# Designing a minibinder for a helical surface of TfmS

A tryptophan is the lone aromatic residue in a patch of aliphatic, polar and charged side chains on TfmS, a protein from Pseudomonadota. That mostly helical patch is the site considered here for an 87-residue minibinder.

Target sequence: MAKLKLNPEPTFKADVPVPVPGAGPVKVKFTFKWRKRDEIVDWLESAKDMTDAEIIMDSAIGWELDDEFNAENAERLCNTYTGAGREFVNTYLDELRGVRTKN

Starting binder sequence: DSDRDIFIFKFDNGLEVVIEIDLEEGTIKVIGVKGDVTPKELEEAAEEVFEEIKKELPGLKITFKQLRFLFLLADFFDEEFSMKFKQ

A model of the two together, with the target as the first chain:
């Protein structure tokens, strides 16, 4: 049984379902930065003015792709799979809200 | 009927969104997002809302990403949020 920590780990992992034309979603595991409630407000205010690749580099520290996690490859991901940035944000917030709220 | 436009959207999944646009102040405010929806469902709703608002107020200078993030904020915190848009 997991123990609730008031100082949680700085990151968490989750699968982002990246849409691939003709193949359907392909899951890419990202290591996301944990953000507390007040940090999420600040993040969303800035994220609305960022590119998708900038959002990924700001909110994650890694991914489980063969390619190196860096700004150039984040831009290639979002340019190649135009839904990747959207699904990244959707997954990120869904995970943060799930941790914050339980039935 | 001041300088504010209020839009109420009701969706088949039970989501309700209330938006206030103040053209003089240049602000858009999401007053309420009611309903248990996923970020994906909220994005779909934001797209419909964006298209309708652009039809009703074609000179409004907002982007879909800005509106989508405003929806995400309002839903996540269960609070109203606003932003400034330029003329």
């Amino acid at each position: 049984m997991a123990k609730l920590k008031l100082n949680p780990e700085p990151t968490f992992k989750a699968d982002v379902p990246v849409p691939v034309p003709g193949a359907g979603p392909v899951k890419v595991k990202f290591t996301f930065k944990w953000r507390k409630r007040d940090e999420i407000v600040d993040w969303l205010e800035s994220a609305k003015d960022m590119t998708d690749a900038e959002i990924i580099m700001d909110s994650a520290i890694g991914w489980e792709l063969d390619d190196e996690f860096n700004a150039e490859n984040a831009e290639r991901l979002c340019n190649t799979y135009t839904g990747a940035g959207r699904e990244f944000v959707n997954t990120y917030l869904d995970e943060l809200r799930g941790v914050r709220t339980k039935n | 009927d001041s300088d504010r436009d209020i839009f109420i959207f009701k969706f088949d999944n039970g989501l309700e969104v209330v938006i206030e646009i103040d053209l003089e102040e240049g602000t858009i405010k999401v007053i309420g997002v009611k309903g248990d929806v996923t970020p994906k469902e909220l994005e779909e709703a934001a797209e419909e809302v964006f298209e309708e608002i652009k039809k009703e107020l074609p000179g409004l200078k907002i982007t879909f990403k800005q509106l989508r993030f405003l929806f995400l904020l309002a839903d996540f915190f269960d609070e109203e949020f606003s932003m400034k848009f330029k003329q």

All structures and outcomes here are computed predictions, and none is a measurement. Each trial makes substitutions in the parent, meaning the best binder design so far.

## Binder helices 1 and 2 and their flanking loops

Q: Trial 1 makes T38H in the loop before helix 1. The starting design has no reliable placement on the target, so T38 has no assignable contacts. Where does the variant stand in predicted binding?

A: Behind the parent. It also lacks a reliable placement, so contacts cannot explain the decline.

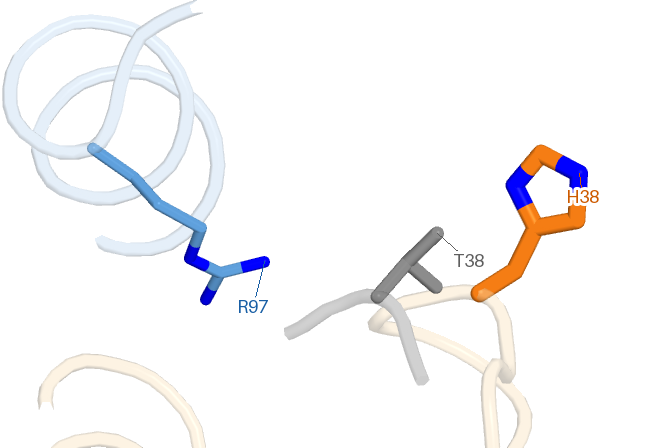
T38H is shown near target R97, with the old side chain gray, the new one orange and target residues blue. Here and below, any dashes link polar atoms that lie close in one sampled model; the text goes by what most predictions agree on, which may be fewer bonds.

Q: Trial 2 makes P39L/R68K, in helices 1 and 2, where contacts are likewise unknown. Does it bring stronger predicted binding?

A: No, predicted binding weakens. The complex remains uncertain, and neither substitution can be singled out.

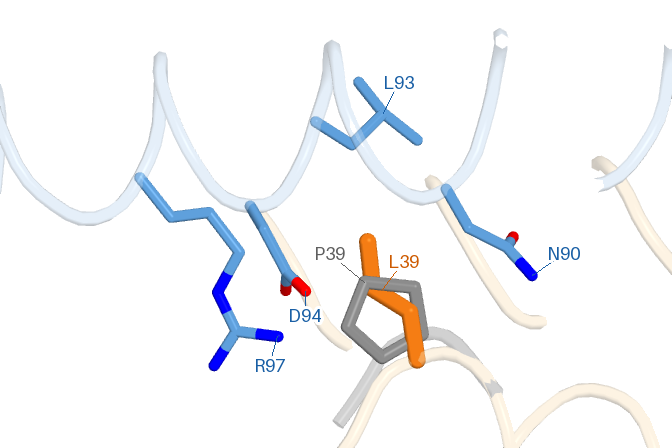
P39L is shown with target N90, L93, D94 and R97.

Q: Trial 3 makes K65I/F77Y in helix 2 of the same unplaced parent. Would modelled binding suffer?

A: Yes, it would. With no dependable structure to suggest a cause, the starting design remains the parent.

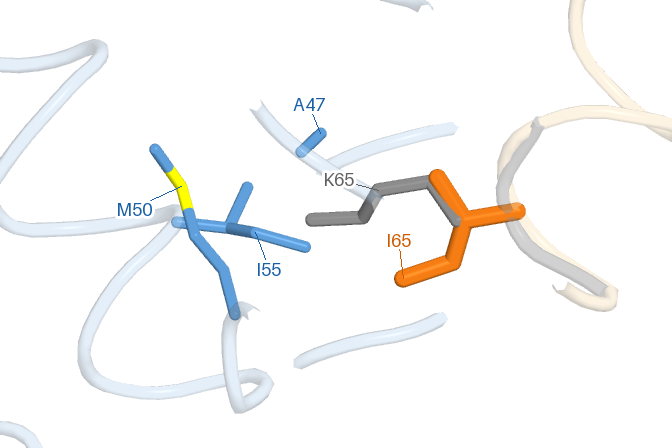
K65I is shown with target A47, M50 and I55, with the old binder laid onto the new pose.

Q: Trial 4 makes E43Y/E79Y, replacing glutamates with no known partners in helix 1 and the loop after helix 2. How does predicted binding compare with the parent's?

A: It comes out ahead, and both substitutions are kept. The binder now has a credible placement, with its Y43 against target R86 and its Y79 making no lasting contact. An aromatic ring can lie along an arginine side chain, which may help, but neither tyrosine is tested alone.

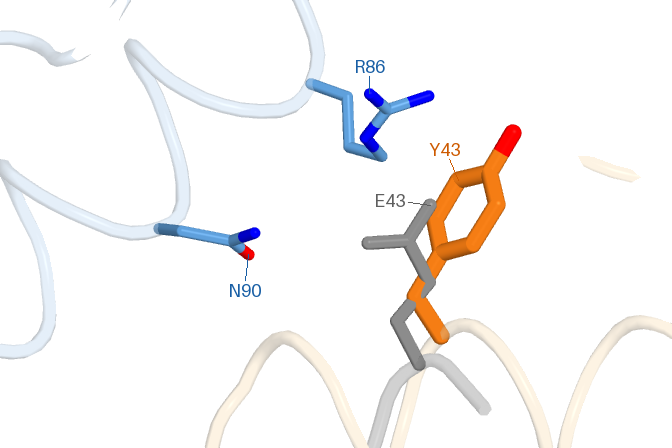
E43Y is shown with target R86 and N90.

Q: Trial 5 makes P39V, replacing a proline that rests against target N90 and D94. Is stronger binding predicted?

A: No, predicted binding weakens, and the placement becomes uncertain. Valine branches close to the backbone and may fit the start of helix 1 poorly.

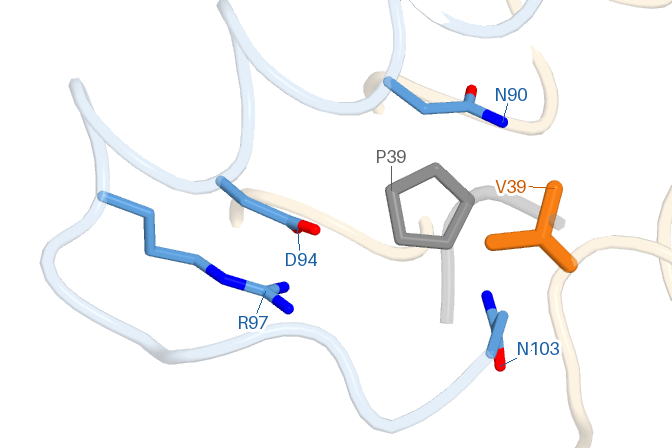
P39V is shown with target N90, D94, R97 and N103.

Q: Trial 6 makes R68L/F69H. Binder R68 lies along target R86 and hydrogen-bonds to its backbone and to N90. Binder F69 nestles among target L44, A47, K48, I55 and V89. Would predicted binding suffer?

A: Yes, severely, and no reliable complex remains. Leucine cannot supply arginine's hydrogen bonds, and histidine is smaller and more polar than phenylalanine. Either change could be responsible.

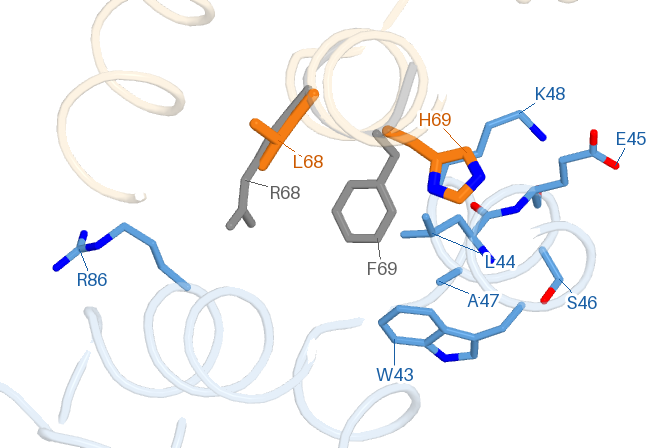
R68L/F69H is shown with target W43, L44, E45, S46, A47, K48 and R86, with the variant laid onto the earlier design's pose.

Q: Trial 7 makes K40N/K65W. Binder K40 grazes target N90. Binder K65 lies against target K48, hydrogen-bonds to the M50 backbone and forms a salt bridge with D52. Where does modelled binding stand?

A: Far behind the parent's, with no trustworthy placement. Bulky, neutral tryptophan cannot keep the salt bridge, a plausible cause, although K40N may contribute.

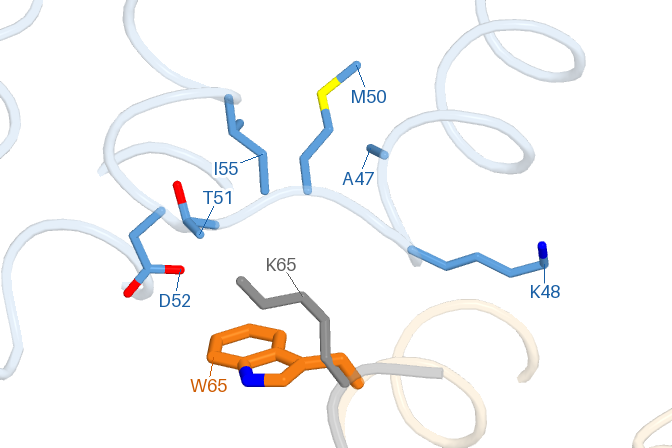
K65W is shown with target A47, K48, M50, T51, D52 and I55.

Q: Trial 8 makes T38N/P39A. Binder T38 has no consistent partner, while P39 meets target N90 and D94. Does predicted binding strengthen?

A: No, it roughly matches the parent's, and the pair is not kept. Binder N38 brushes target D94, R97 and V99, and binder A39 retains contact with target N90. The backbones of binder A39 and V37 gain hydrogen bonds to target D94 and R97, respectively. Unlike proline, alanine has a backbone NH to donate, yet the added bonds bring no clear benefit here.

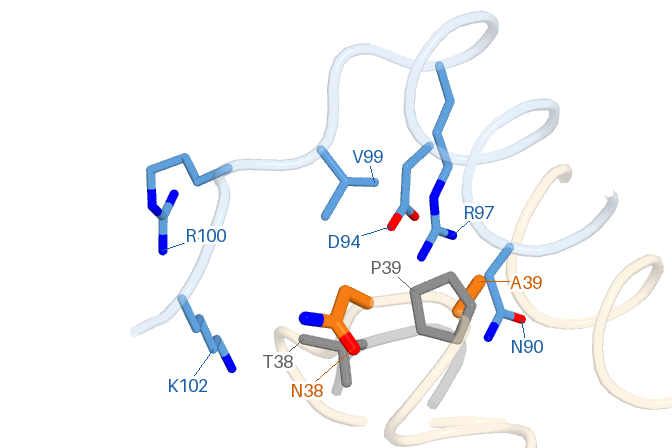
T38N/P39A is shown with target N90, D94, R97, V99, R100 and K102.

Q: Trial 9 makes K40Q/F81W. Binder K40 only skims target N90, as binder F81 does target V41 and E45. Would predicted binding suffer?

A: No, it would hold about steady, and the parent stays. Binder Q40 hydrogen-bonds to target N90, and binder W81 leans on target V41. These contacts may be too peripheral to add much.

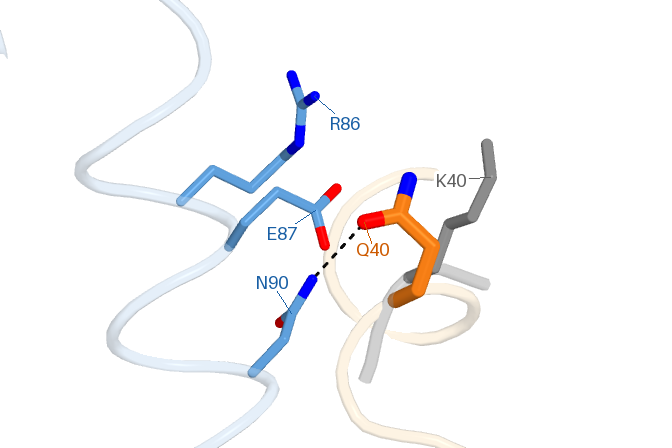
K40Q is shown with target R86, E87 and N90.

## The face of helix 2 and the start of helix 1

Q: Trial 10 makes R68K/L72I. Binder R68 hydrogen-bonds to target N90 and the R86 backbone, while binder L72 touches target L44 and L93. Where does the variant stand in predicted binding?

A: Far behind the parent, and its placement is unreliable. Lysine keeps the charge but lacks arginine's forked hydrogen-bonding group, while isoleucine branches closer to the backbone than leucine. Shape may therefore matter at either position.

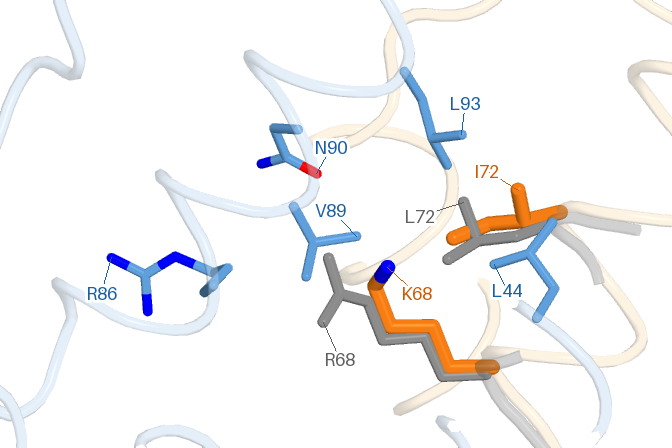
R68K/L72I is shown with target L44, R86, V89, N90 and L93, with the variant laid onto the earlier design's pose.

Q: Trial 11 makes P39A/D75W. Binder P39 sits against target N90 and D94, and binder D75 forms a salt bridge with target R97. Is stronger binding expected?

A: Yes, predicted binding strengthens, and both substitutions carry forward. Binder A39 again touches target N90 and hydrogen-bonds through its backbone to D94. Binder W75 covers target L93 and R97, with a backbone hydrogen bond to the latter.

Elsewhere, binder K40 gains a salt bridge with target E87, while binder Q66, F69 and M83 lose contacts with target D49, I55 and K48, respectively. A broad ring may suit the leucine and arginine surface better than an exposed charge does, but D75W is not tested alone.

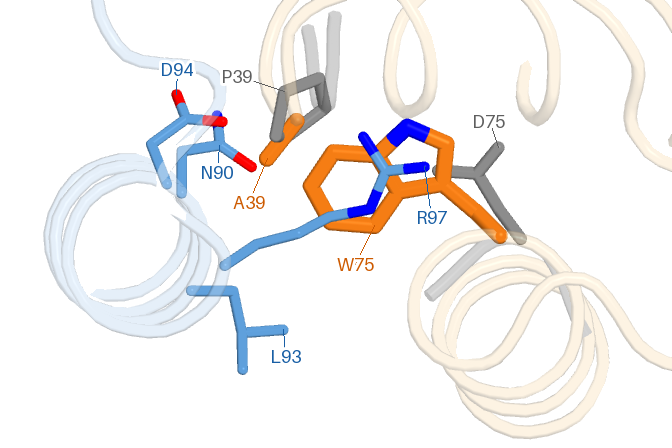
P39A/D75W is shown with target N90, L93, D94 and R97.

Q: Trial 12 makes T38N alone, replacing a threonine that now lightly touches target D94 and V99. Would modelled binding suffer?

A: No, it would improve, and N38 joins the parent. It grazes the same target residues plus K102, which hardly explains the gain. Since T38N/P39A is neutral in trial 8, the effect may depend on the surrounding sequence.

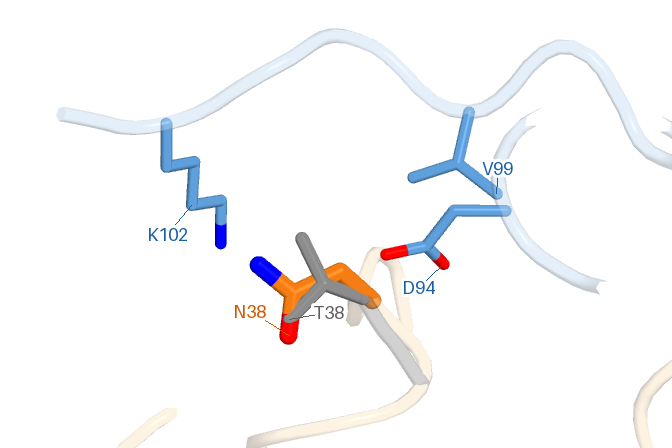
T38N is shown with target D94, V99 and K102.

Q: Trial 13 makes K65H, replacing the lysine that engages target K48, D52 and the M50 backbone. Where does predicted binding stand?

A: Far behind the parent's, with no dependable complex. Histidine is shorter and mostly uncharged. This single substitution suggests that lysine's reach and charge matter, consistent with the poorer variants carrying isoleucine or tryptophan here.

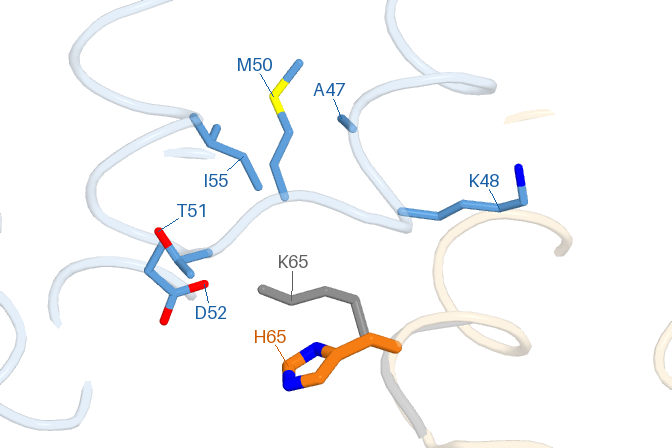
K65H is shown with target A47, K48, M50, T51, D52 and I55, with the variant laid onto the earlier design's pose.

Q: Trial 14 makes L73E, replacing a leucine in contact with target V41, L44 and E45. Does it bring stronger predicted binding?

A: Yes, it does, and E73 is kept. It still lies against target L44 and E45 and adds a salt bridge with K48. That attraction may outweigh repulsion from the nearby target E45, although the bridge does not persist in every later model.

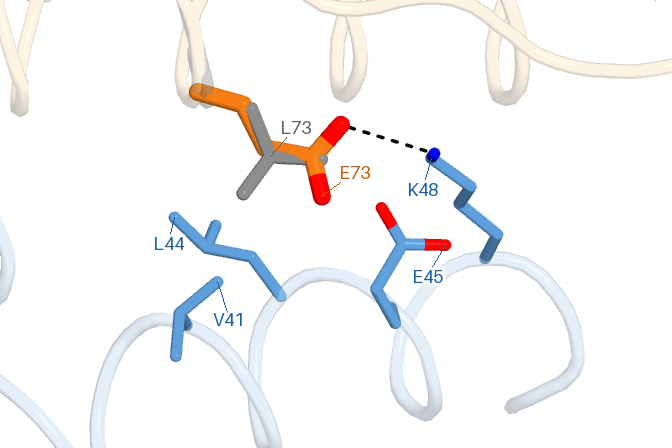
L73E is shown with target V41, L44, E45 and K48.

Q: Trial 15 makes A39L/F76W. Binder A39 contacts target N90 and D94, and binder F76 fits among target I40, L93, L96 and R97. Would predicted binding suffer?

A: Yes, greatly. Binder L39 reaches target L93 but lacks the backbone hydrogen bond to D94. Binder W76 adds target L44, while binder F77 loses target I40. Either larger side chain may crowd an already filled interface.

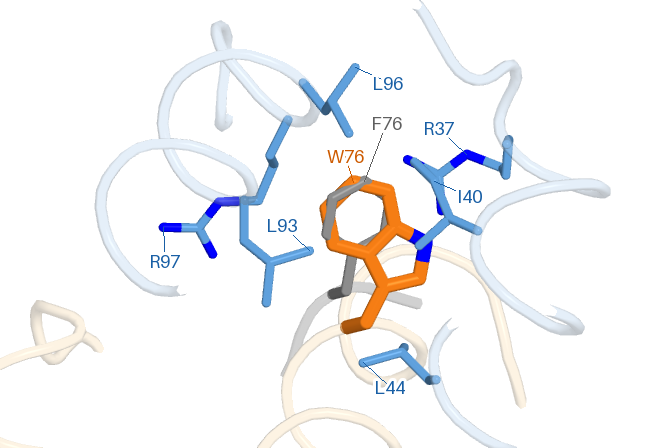
F76W is shown with target R37, I40, L44, L93, L96 and R97.

## Outlying positions and the middle of helix 2

Q: Trial 16 makes K40S/M83V. Binder K40 forms a salt bridge with target E87, and binder M83 has no stable target partner. Where does modelled binding stand?

A: Ahead of the parent's, so both are kept. Binder S40 just reaches target N90, binder V83 makes no lasting contact, and binder E73 no longer sits close to target E45. Reduced repulsion might offset the lost salt bridge, but the credit cannot be divided.

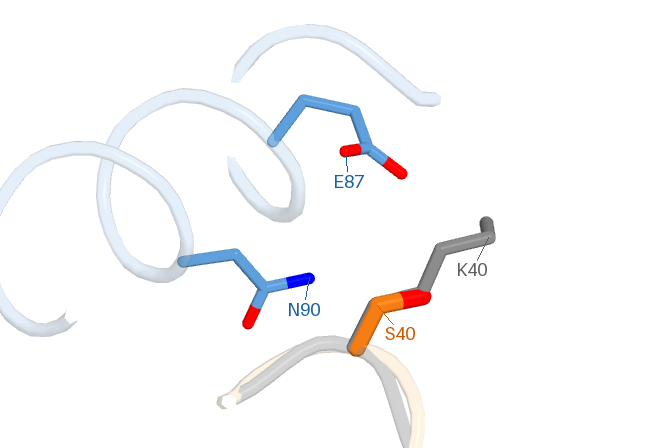
K40S is shown with target E87 and N90.

Q: Trial 17 makes G32S in strand 3, where glycine has no regular contact with the target. Does predicted binding strengthen?

A: No, it weakens. S32 also stays off the target. Binder K65 gains a hydrogen bond to the target A47 backbone, and binder E73 both pairs with target K48 and approaches the like-charged E45. These mixed changes leave the decline unexplained.

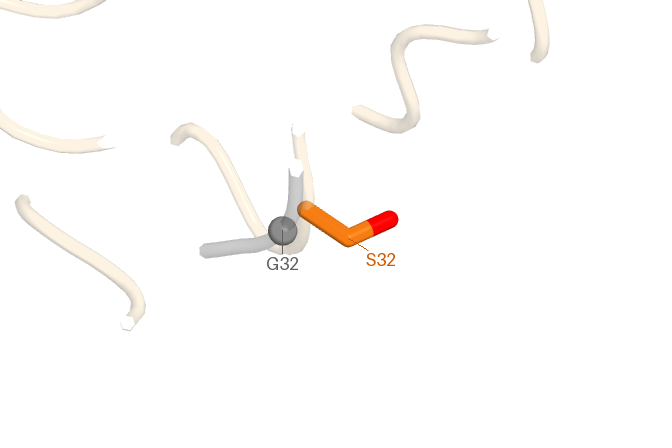
G32S is shown with no target residue close enough to be drawn.

Q: Trial 18 makes D3G/L72Y. Binder D3 is a loop residue without a steady target partner, and binder L72 rests on target L93. Would predicted binding suffer?

A: No, it would stay about level, and the parent is retained. Binder Y72 contacts target V89 and L93 and hydrogen-bonds to N90. Meanwhile, binder R68 loses contact with target V89 and its hydrogen bonds to N90 and the R86 backbone. The gains and losses may cancel.

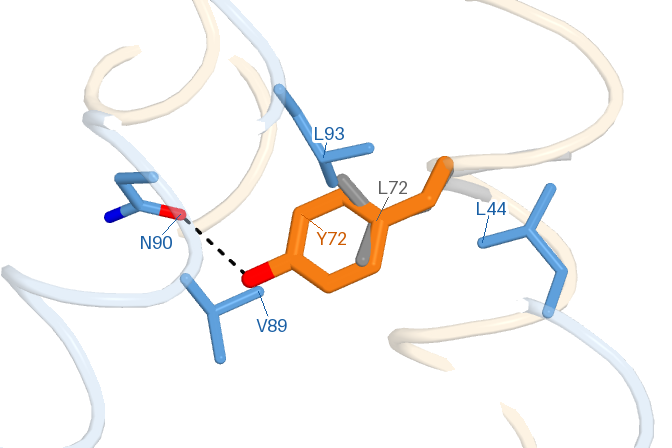
L72Y is shown with target L44, V89, N90 and L93.

## The whole interface

The best design comes from trial 16 and carries T38N/P39A/K40S/E43Y/L73E/D75W/E79Y/M83V. Its predicted binding is far better than the starting design's, and its interface is modelled with confidence.

Final binder sequence: DSDRDIFIFKFDNGLEVVIEIDLEEGTIKVIGVKGDVNASELYEAAEEVFEEIKKELPGLKITFKQLRFLFLEAWFFDYEFSVKFKQ

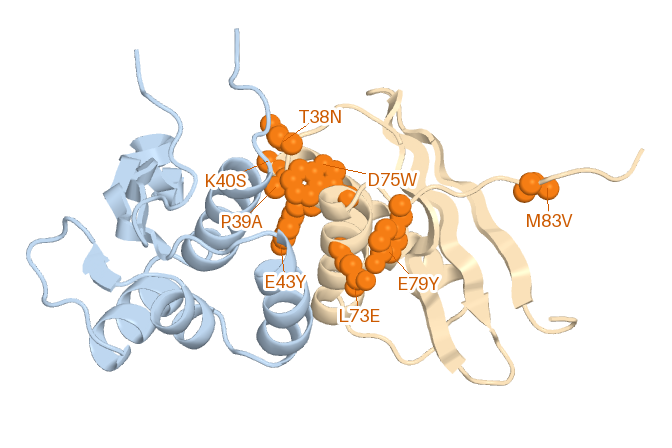
The final complex is shown with the target pale blue, the binder pale orange and the side chains that differ from the start as orange spheres.

The predictions favor an interface carried by binder helix 2, with aromatic side chains over the target's nonpolar surface. Binder F69 meets target W43, L44, A47 and K48, and binder W75 covers target L93, R97 and V99. Binder F76 sits among target I40, L93, L96 and R97, while binder F77 meets target R37, I40 and V41. Leucine at binder position 72 and glutamate at 73 rest on target L93 and L44, respectively.

Around this core, the models favor long, positive side chains that reach the target backbone: binder K65 to target M50, and binder R68 to target R86, with a further bond to N90. Binder D78 pairs with target R97. On helix 1, the favored design has a small A39 beside target N90 and D94, flanked by polar N38 and S40 in the binder, and an aromatic Y43 against target R86.

The predictions argue against replacing binder K65, putting valine at 39 or putting serine at 32. They also disfavor the paired changes tried at 68 and 69 or 68 and 72, and enlarging 39 and 76 together. Extra contacts alone do not reliably improve predicted binding, especially when they displace existing ones.